# Designing a nanobody against 2-amino-4-hydroxy-6-hydroxymethyldihydropteridine pyrophosphokinase

Target sequence: MNRVWLAVGSNLAAPLLQVQAALDALAKLPQTRLVATSSFWRTPPYGPADQPDYLNAAVALDSELTPEALLNHTQRIELEQGRVRKDHRWGPRTLDLDIMLFGNQTLNTPRLIVPHYDIHNRAFMLVPLLEIAPDITFPDGRRASDMLARLDSGAIQPW

Starting nanobody: QVQLQESGGGLVQPGGSLRLSCAASGSTFGIGDMGWYRQAPGKQRELVAAIDEDGDANYADSVKGRFTISRDNAKNTVYLQMNSLKPEDTAVYYCTAIHIRIGERYWGQGTQVTVSS

Predicted starting complex, target first:
């Protein structure tokens, strides 16, 4: 049984219900329990203002799945629920389910890098994560709170 | 608390149309997205359509082009126009809404839609 931390992000239309549908699907995964969900956070798109704001959250699971088996499921959920759409007002929209941490494991395979390869630069992952795991440390001893302290998180607001 | 009340279900022939309505009442301040799930006998509940406060909508592939979701924010009411109905659309349709800040999700009691010849 491993504690898993997922980042959830979406700029789909009706993102609250879309993210909740993804959480429902995660809760139904084999050998897996949904343990905690952060609040929903609003992150402006970086770059051009032609994208909608992102909804971001963090989720804690307890799972007996292997990291690749879990990735197969998260990728399936992304495809089934988060179809990429071209909208005449907005660019492509997406639902993202990213594995941030998988127990204390360190993985670097062609399919999967754990801890997430870029999390130390992503306030939109760290803010929701620290809401539900304020003291979390990475396998290499780094603290998520220290990572966030070096970033500008001022644009991240409650949804 | 928020209460959701569906209406508009019924029996219809293949190719027919129905319009579902769902009114929210109670402590409706802060309701964000509204939408419709359905559950056929022996199947898991699935999201059919969802609409946000700005009126932007998403649809399941199985209903795209046939169903249209809309909302009237002043009445806290969401609608599902269901055209070109098929026997596969037979299900209990549940209205849902989610609070924009706390993420609490509310459910109606459901309304039966039956499509049969």
């Amino acid at each position: 049984m491993n504690r898993v931390w997922l980042a959830v992000g979406s700029n789909l239309a009706a993102p609250l219900l879309q993210v909740q549908a993804a959480l429902d699907a995660l809760a139904k995964l084999p050998q897996t329990r949904l343990v905690a969900t952060s609040s929903f956070w609003r992150t402006p798109p970086y770059g051009p203002a032609d994208q909608p704001d992102y909804l971001n959250a963090a989720v804690a699971l307890d799972s007996e799945l292997t990291p690749e088996a879990l990735l197969n499921h998260t990728q399936r959920i992304e495809l089934e629920q988060g179809r990429v759409r071209k909208d005449h007002r907005w660019g492509p929209r997406t639902l993202d389910l990213d594995i941030m941490l998988f127990g204390n494991q360190t993985l670097n395979t062609p399919r999967l890098i754990v801890p997430h390869y870029d999390i130390h630069n992503r306030a939109f992952m760290l803010v929701p994560l620290l809401e539900i795991a304020p003291d979390i440390t990475f396998p290499d001893g780094r603290r998520a709170s220290d990572m966030l302290a070096r970033l500008d998180s001022g644009a991240i607001q409650p949804w | 608390q928020v209460q959701l009340q569906e209406s508009g279900g019924g029996l219809v022939q293949p190719g027919g149309s129905l319009r579902l309505s769902c009114a929210a009442s109670g402590s409706t301040f802060g309701i964000g997205d509204m939408g419709w799930y359905r559950q056929a006998p022996g199947k898991q509940r699935e999201l059919v359509a969802a609409i946000d406060e700005d009126g932007d909508a998403n649809y399941a592939d199985s209903v795209k082009g046939r169903f249209t979701i809309s909302r009237d924010n002043a009445k806290n009411t969401v609608y599902l126009q269901m055209n070109s109905l098929k026997p596969e659309d037979t299900a209990v349709y549940y209205c849902t809404a989610i609070h924009i800040r706390i993420g609490e999700r509310y459910w109606g009691q459901g309304t039966q839609v039956t499509v049969s010849s």

All structures and binding effects here are computed predictions, with no experimental measurement behind them.

## CDR3 and CDR1 around the target's L16

The first mutant changes I to R at position 98 of the nanobody (numbered sequentially along the chain), and the modelled interface deteriorates. In the starting design, this CDR3 isoleucine rests against the target's L16 and L17. With arginine, the model cannot place the nanobody reliably. A long, charged side chain is probably a poor partner for these leucines, and the starting design remains the baseline.

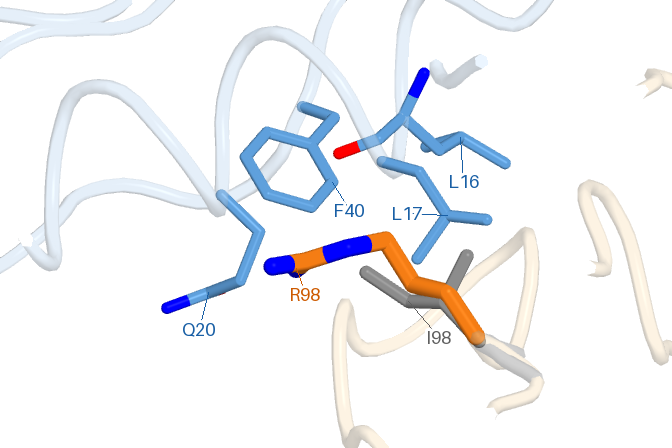
I to R at position 98, overlaid on the earlier pose near target L16, L17, Q20 and F40, with the old side chain gray, the new one orange and target residues blue. Only one of the repeated predictions is pictured each time, with dashes for its possible hydrogen bonds; the text goes by what most predictions agree on, which may be fewer bonds.

Replacing G with L at position 32, in CDR1, is predicted to be harmful. The glycine only grazes the target's L16, and the mutant has no dependable binding pose. Leucine may need more room than is available, or the loop may rely on glycine's backbone freedom. G32 stays.

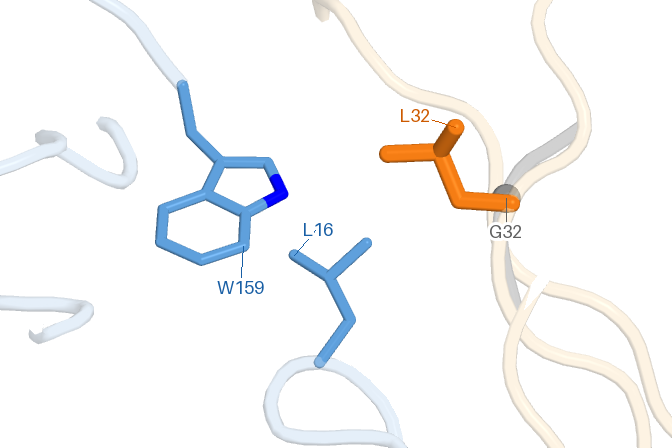
G to L at position 32, with target L16 and W159.

With G to H at position 103, in CDR3, the modelled interface improves. Glycine hardly reaches the target's Q20 and F40, whereas histidine lies against L16, F40 and W159. Its flat ring plausibly suits this hydrophobic, partly aromatic patch.

Contacts also shift elsewhere. The nanobody's Y37 gains a hydrogen bond to target D24, and its N58 now meets target L12, while its D61 loses contact with target R83, salt bridge included. This mutant becomes the baseline.

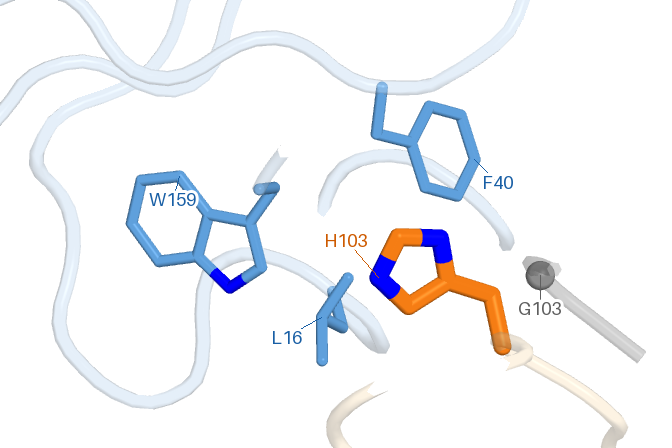
G to H at position 103, with target L16, F40 and W159.

## CDR2 and CDR1 along the target's A13 to L17

Changing D to E at position 52, in CDR2, makes the modelled interaction much weaker. The aspartate sits against the target's A14 and hydrogen bonds to its backbone, but with glutamate no credible pose emerges. Since the charge is unchanged, the likely problem is reach: an extra methylene could push the carboxylate out of position. The baseline keeps D52.

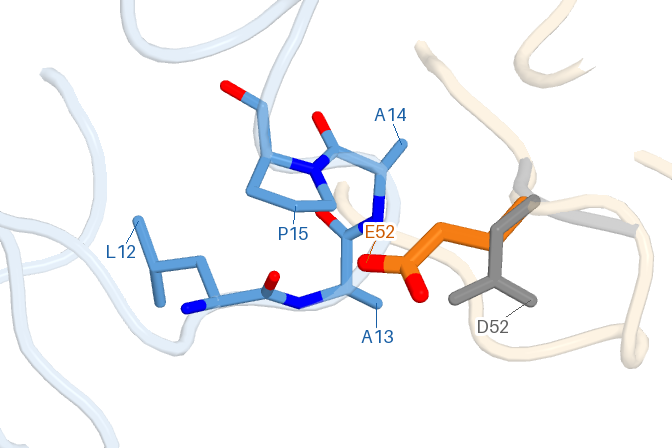
D to E at position 52, overlaid on the earlier pose beside target L12, A13, A14 and P15.

The replacement of D with R at position 33, in CDR1, is predicted to be very harmful. D33 contacts the target's A14 and L17 and hydrogen bonds to the backbone of L16 and L17. These leucines lie at the start of a helix, where exposed backbone NH groups generally welcome a negatively charged acceptor. Arginine is larger, positive and a donor, which may explain why the model finds no convincing arrangement. It is not carried forward.

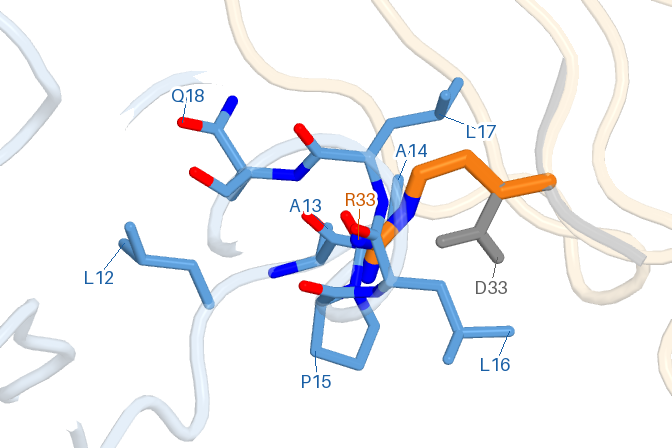
D to R at position 33, overlaid on the earlier pose along target L12 to Q18.

For D to G at position 56, in CDR2, the modelled interaction gets stronger. The aspartate formed a salt bridge with target R89 in the starting design, but in the current baseline it merely brushes A13 and R93. Glycine is just as lightly engaged, with A13 and A14, so the contacts do not explain the gain. The loop may prefer a flexible backbone or the loss of an acidic side chain. G56 joins H103 in the baseline.

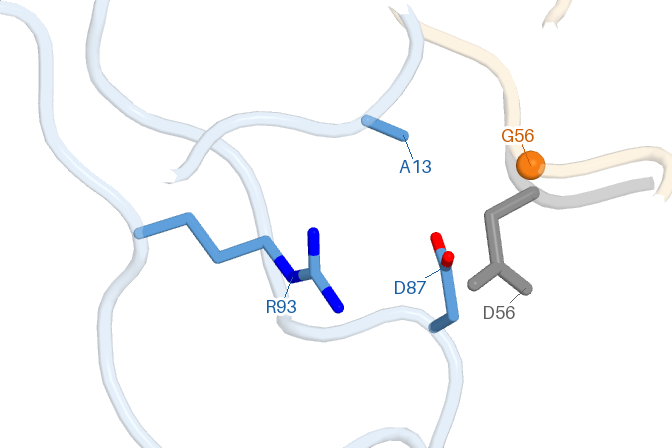
D to G at position 56, with target A13, D87 and R93.

## CDR3 and the target's helix and aromatic patch

When the replacement is R to L at position 105, the modelled interface deteriorates. This CDR3 arginine leans on the target's Q20 and forms a salt bridge with D24. Leucine preserves the Q20 contact but cannot pair with the acid. That lost charge pair is the likely cost, and R105 is retained.

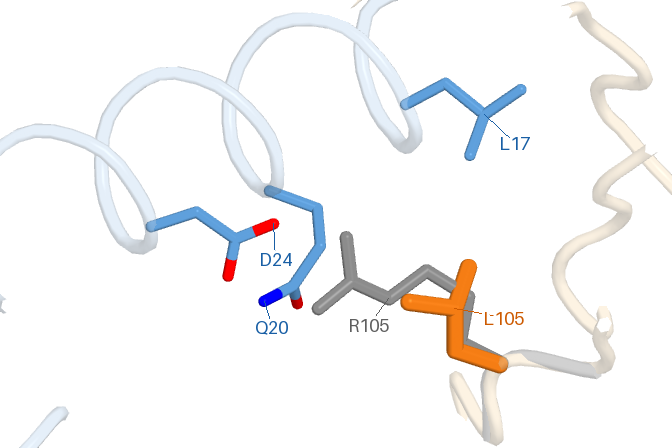
R to L at position 105, with target L17, Q20 and D24.

Going from H to K at position 103 leaves the modelled interaction much weaker. Lysine still reaches the target's L16 and F40 but loses the contact that histidine makes with W159. Taken with the glycine result, this suggests that the patch rewards a ring more than a flexible, charged chain. H103 remains in the baseline.

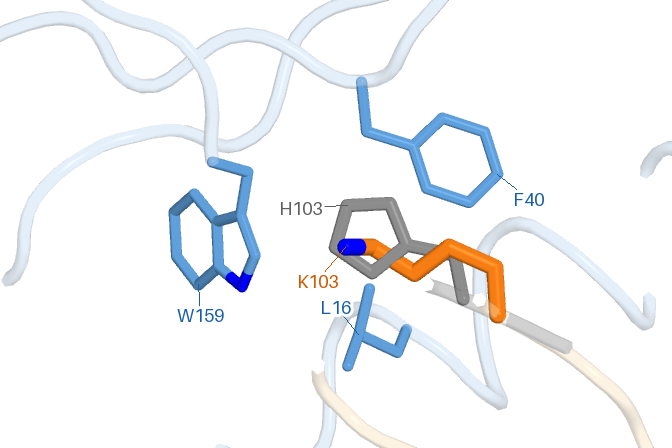
H to K at position 103, with target L16, F40 and W159.

A mutant with H to N at position 99, also in CDR3, gives a weaker modelled interaction. Histidine has only marginal contact with the target's L16, and asparagine has no consistent contact at all. So small a difference explains little, although histidine might help shape the loop. The replacement is dropped.

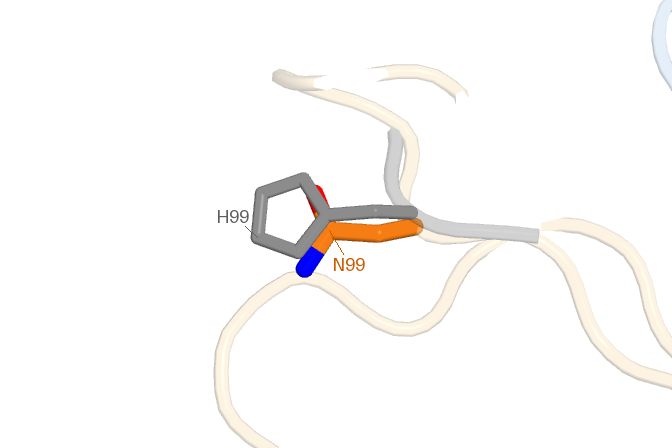
H to N at position 99, with no target residue close enough to be drawn.

## CDR2 and CDR1 near the target's A14

Changing G to E at position 56 is predicted to be harmful. Glutamate keeps glycine's faint contacts with the target's A13 and A14 and also skims R93, without forming a salt bridge. Both acids tested here fare worse than glycine, which could reflect charge, bulk or backbone preference. The baseline holds on to G56.

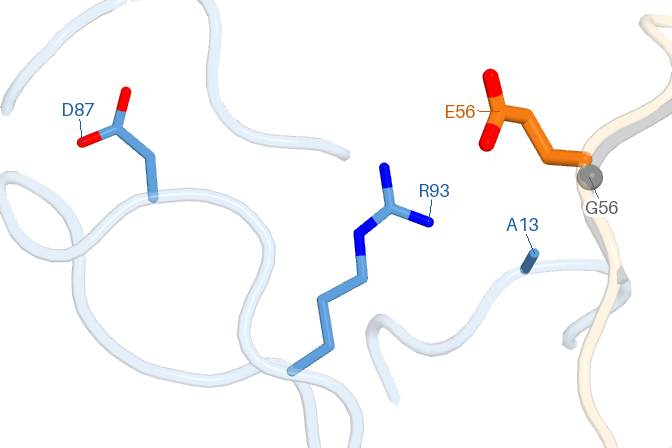
G to E at position 56, with target A13, D87 and R93.

With D to N at position 33, the modelled interface deteriorates sharply. The baseline's hydrogen bonds to the backbone of target L16 and L17 give way to an uncertain pose. Asparagine is almost the same size as aspartate, but it is neutral and trades an acceptor oxygen for a donor group. Together with the arginine mutant, this points to a need for the carboxylate itself, so D33 stays.

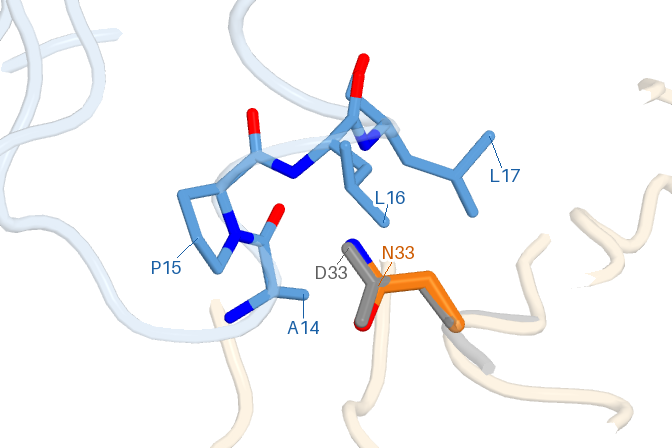
D to N at position 33, overlaid on the earlier pose beside target A14, P15, L16 and L17.

Replacing D with Y at position 52 is predicted to be very harmful. The nanobody no longer settles into a reliable pose, whereas aspartate hydrogen bonds to the backbone of target A14. Tyrosine and glutamate differ greatly in chemistry, but both are longer than aspartate, suggesting a site that needs a short acceptor. The baseline is unchanged.

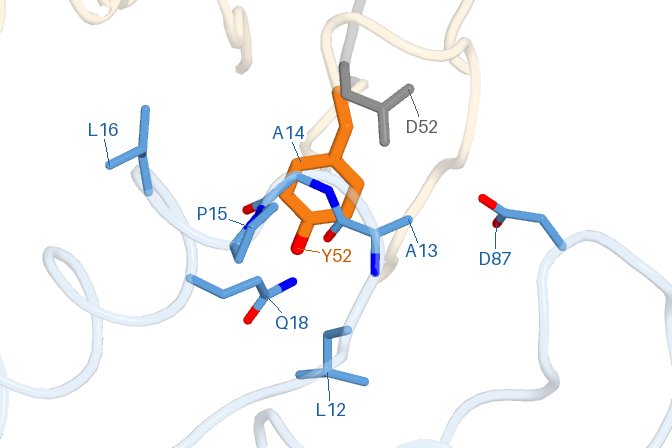
D to Y at position 52, overlaid on the earlier pose near target L12 to L16, Q18 and D87.

## CDR3 and CDR1 beside the target's L16 and L17

The next mutant combines I to A at position 100 with I to T at position 102, and the modelled interface improves. In CDR3, position 100 stays at the fringe of the target's L16 and W159, while position 102 makes no persistent contact before or after. The contacts therefore offer no explanation, though trimming hydrophobic bulk may help the loop settle. Neither replacement is tested alone, so neither can take the credit. Both enter the baseline.

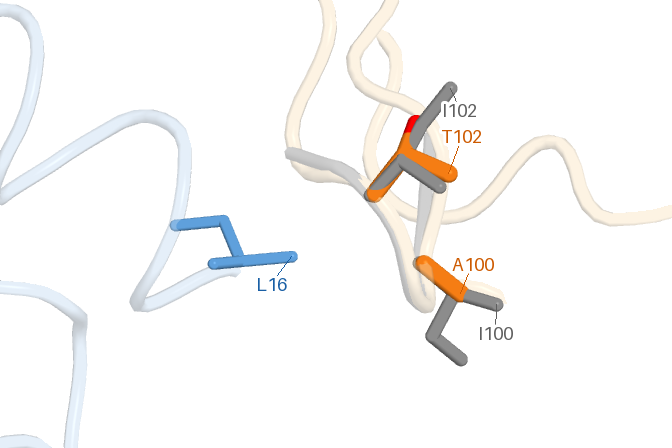
I to A at position 100 and I to T at position 102, with target L16.

Pairing D to N at position 33 with I to L at position 51 makes the modelled interaction much weaker. In the baseline, D33 bonds to the target's helix backbone, and I51, in CDR2, only just reaches target A14. The mutant cannot be positioned with confidence. The replacement at 33 was very harmful in the model on its own and could account for this result, leaving the effect of L51 unknown. Neither is kept.

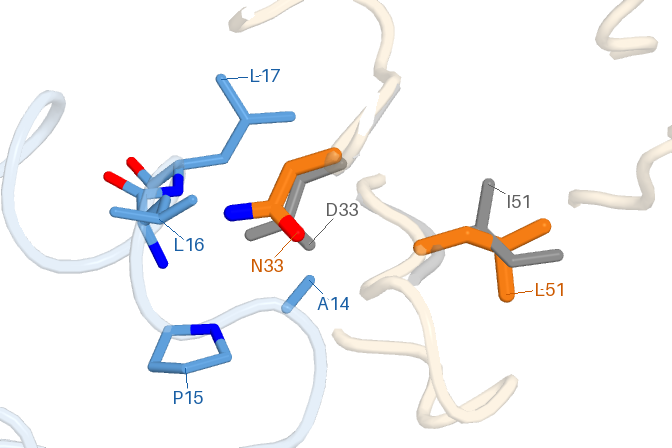
D to N at position 33 and I to L at position 51, overlaid on the earlier pose beside target A14 to L17.

After G to S at position 35, in CDR1, the modelled interface deteriorates greatly. Glycine makes only slight contact with the target's L17, yet even serine leaves the pose unresolved. The absence of a side chain may be what gives L17 room among the nanobody's D33, A50, T96 and I98. G35 is retained.

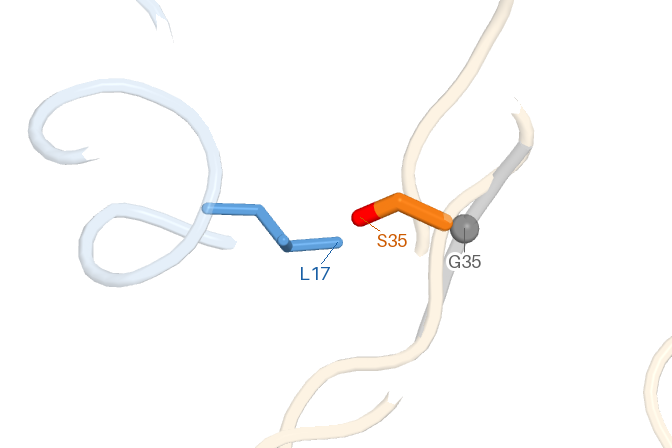
G to S at position 35, overlaid on the earlier pose with target L17.

The replacement of G with Q at position 35 is predicted to be very harmful. Glycine's light contact with target L17 again gives way to no trustworthy pose. Both a small and a larger polar side chain fare badly, which fits a lack of space, although a dislike of polarity could contribute. The baseline stands.

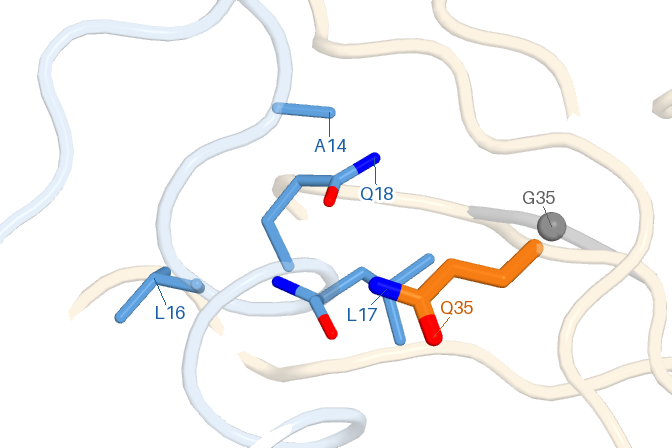
G to Q at position 35, overlaid on the earlier pose with target A14, L16, L17 and Q18.

## What the target wants from a binder

The best design carries G56, A100, T102 and H103. Its modelled interface is much better than the starting one and is predicted with confidence.

Final nanobody: QVQLQESGGGLVQPGGSLRLSCAASGSTFGIGDMGWYRQAPGKQRELVAAIDEDGGANYADSVKGRFTISRDNAKNTVYLQMNSLKPEDTAVYYCTAIHARTHERYWGQGTQVTVSS

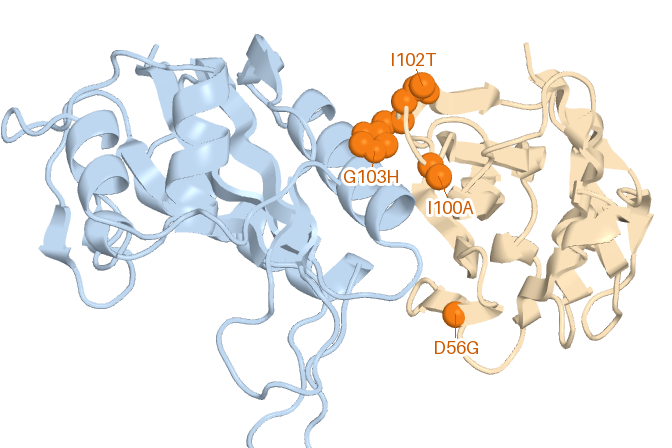
The whole final complex, with the target pale blue, the nanobody pale orange and side chains that differ from the start as orange spheres.

The predictions favor short acidic side chains facing the target's backbone: D33 at L16 and L17, and D52 at A14. They also favor hydrophobic I98 against the target's L16 and L17, a histidine ring at 103 against L16, F40 and W159, and positive R105 opposite D24. Glycine is preferred over the alternatives tried at nanobody positions 32, 35 and 56, as is histidine at 99. A100 and T102 are supported only as a pair.

Other contacts in the final model are untested by replacement. The nanobody's N58 hydrogen bonds to the backbone of target A13, and its Y37 to target D24. Its A50 and T96 flank target L17, and its D61 once again forms a salt bridge with target R83.

The predictions argue against removing the carboxylate at 33, lengthening the side chain at 52, putting long positive side chains at 98 or 103, losing the charge at 105, or filling the space at 35. Against this target, even conservative replacements such as D to E, D to N and G to S can carry a large predicted cost.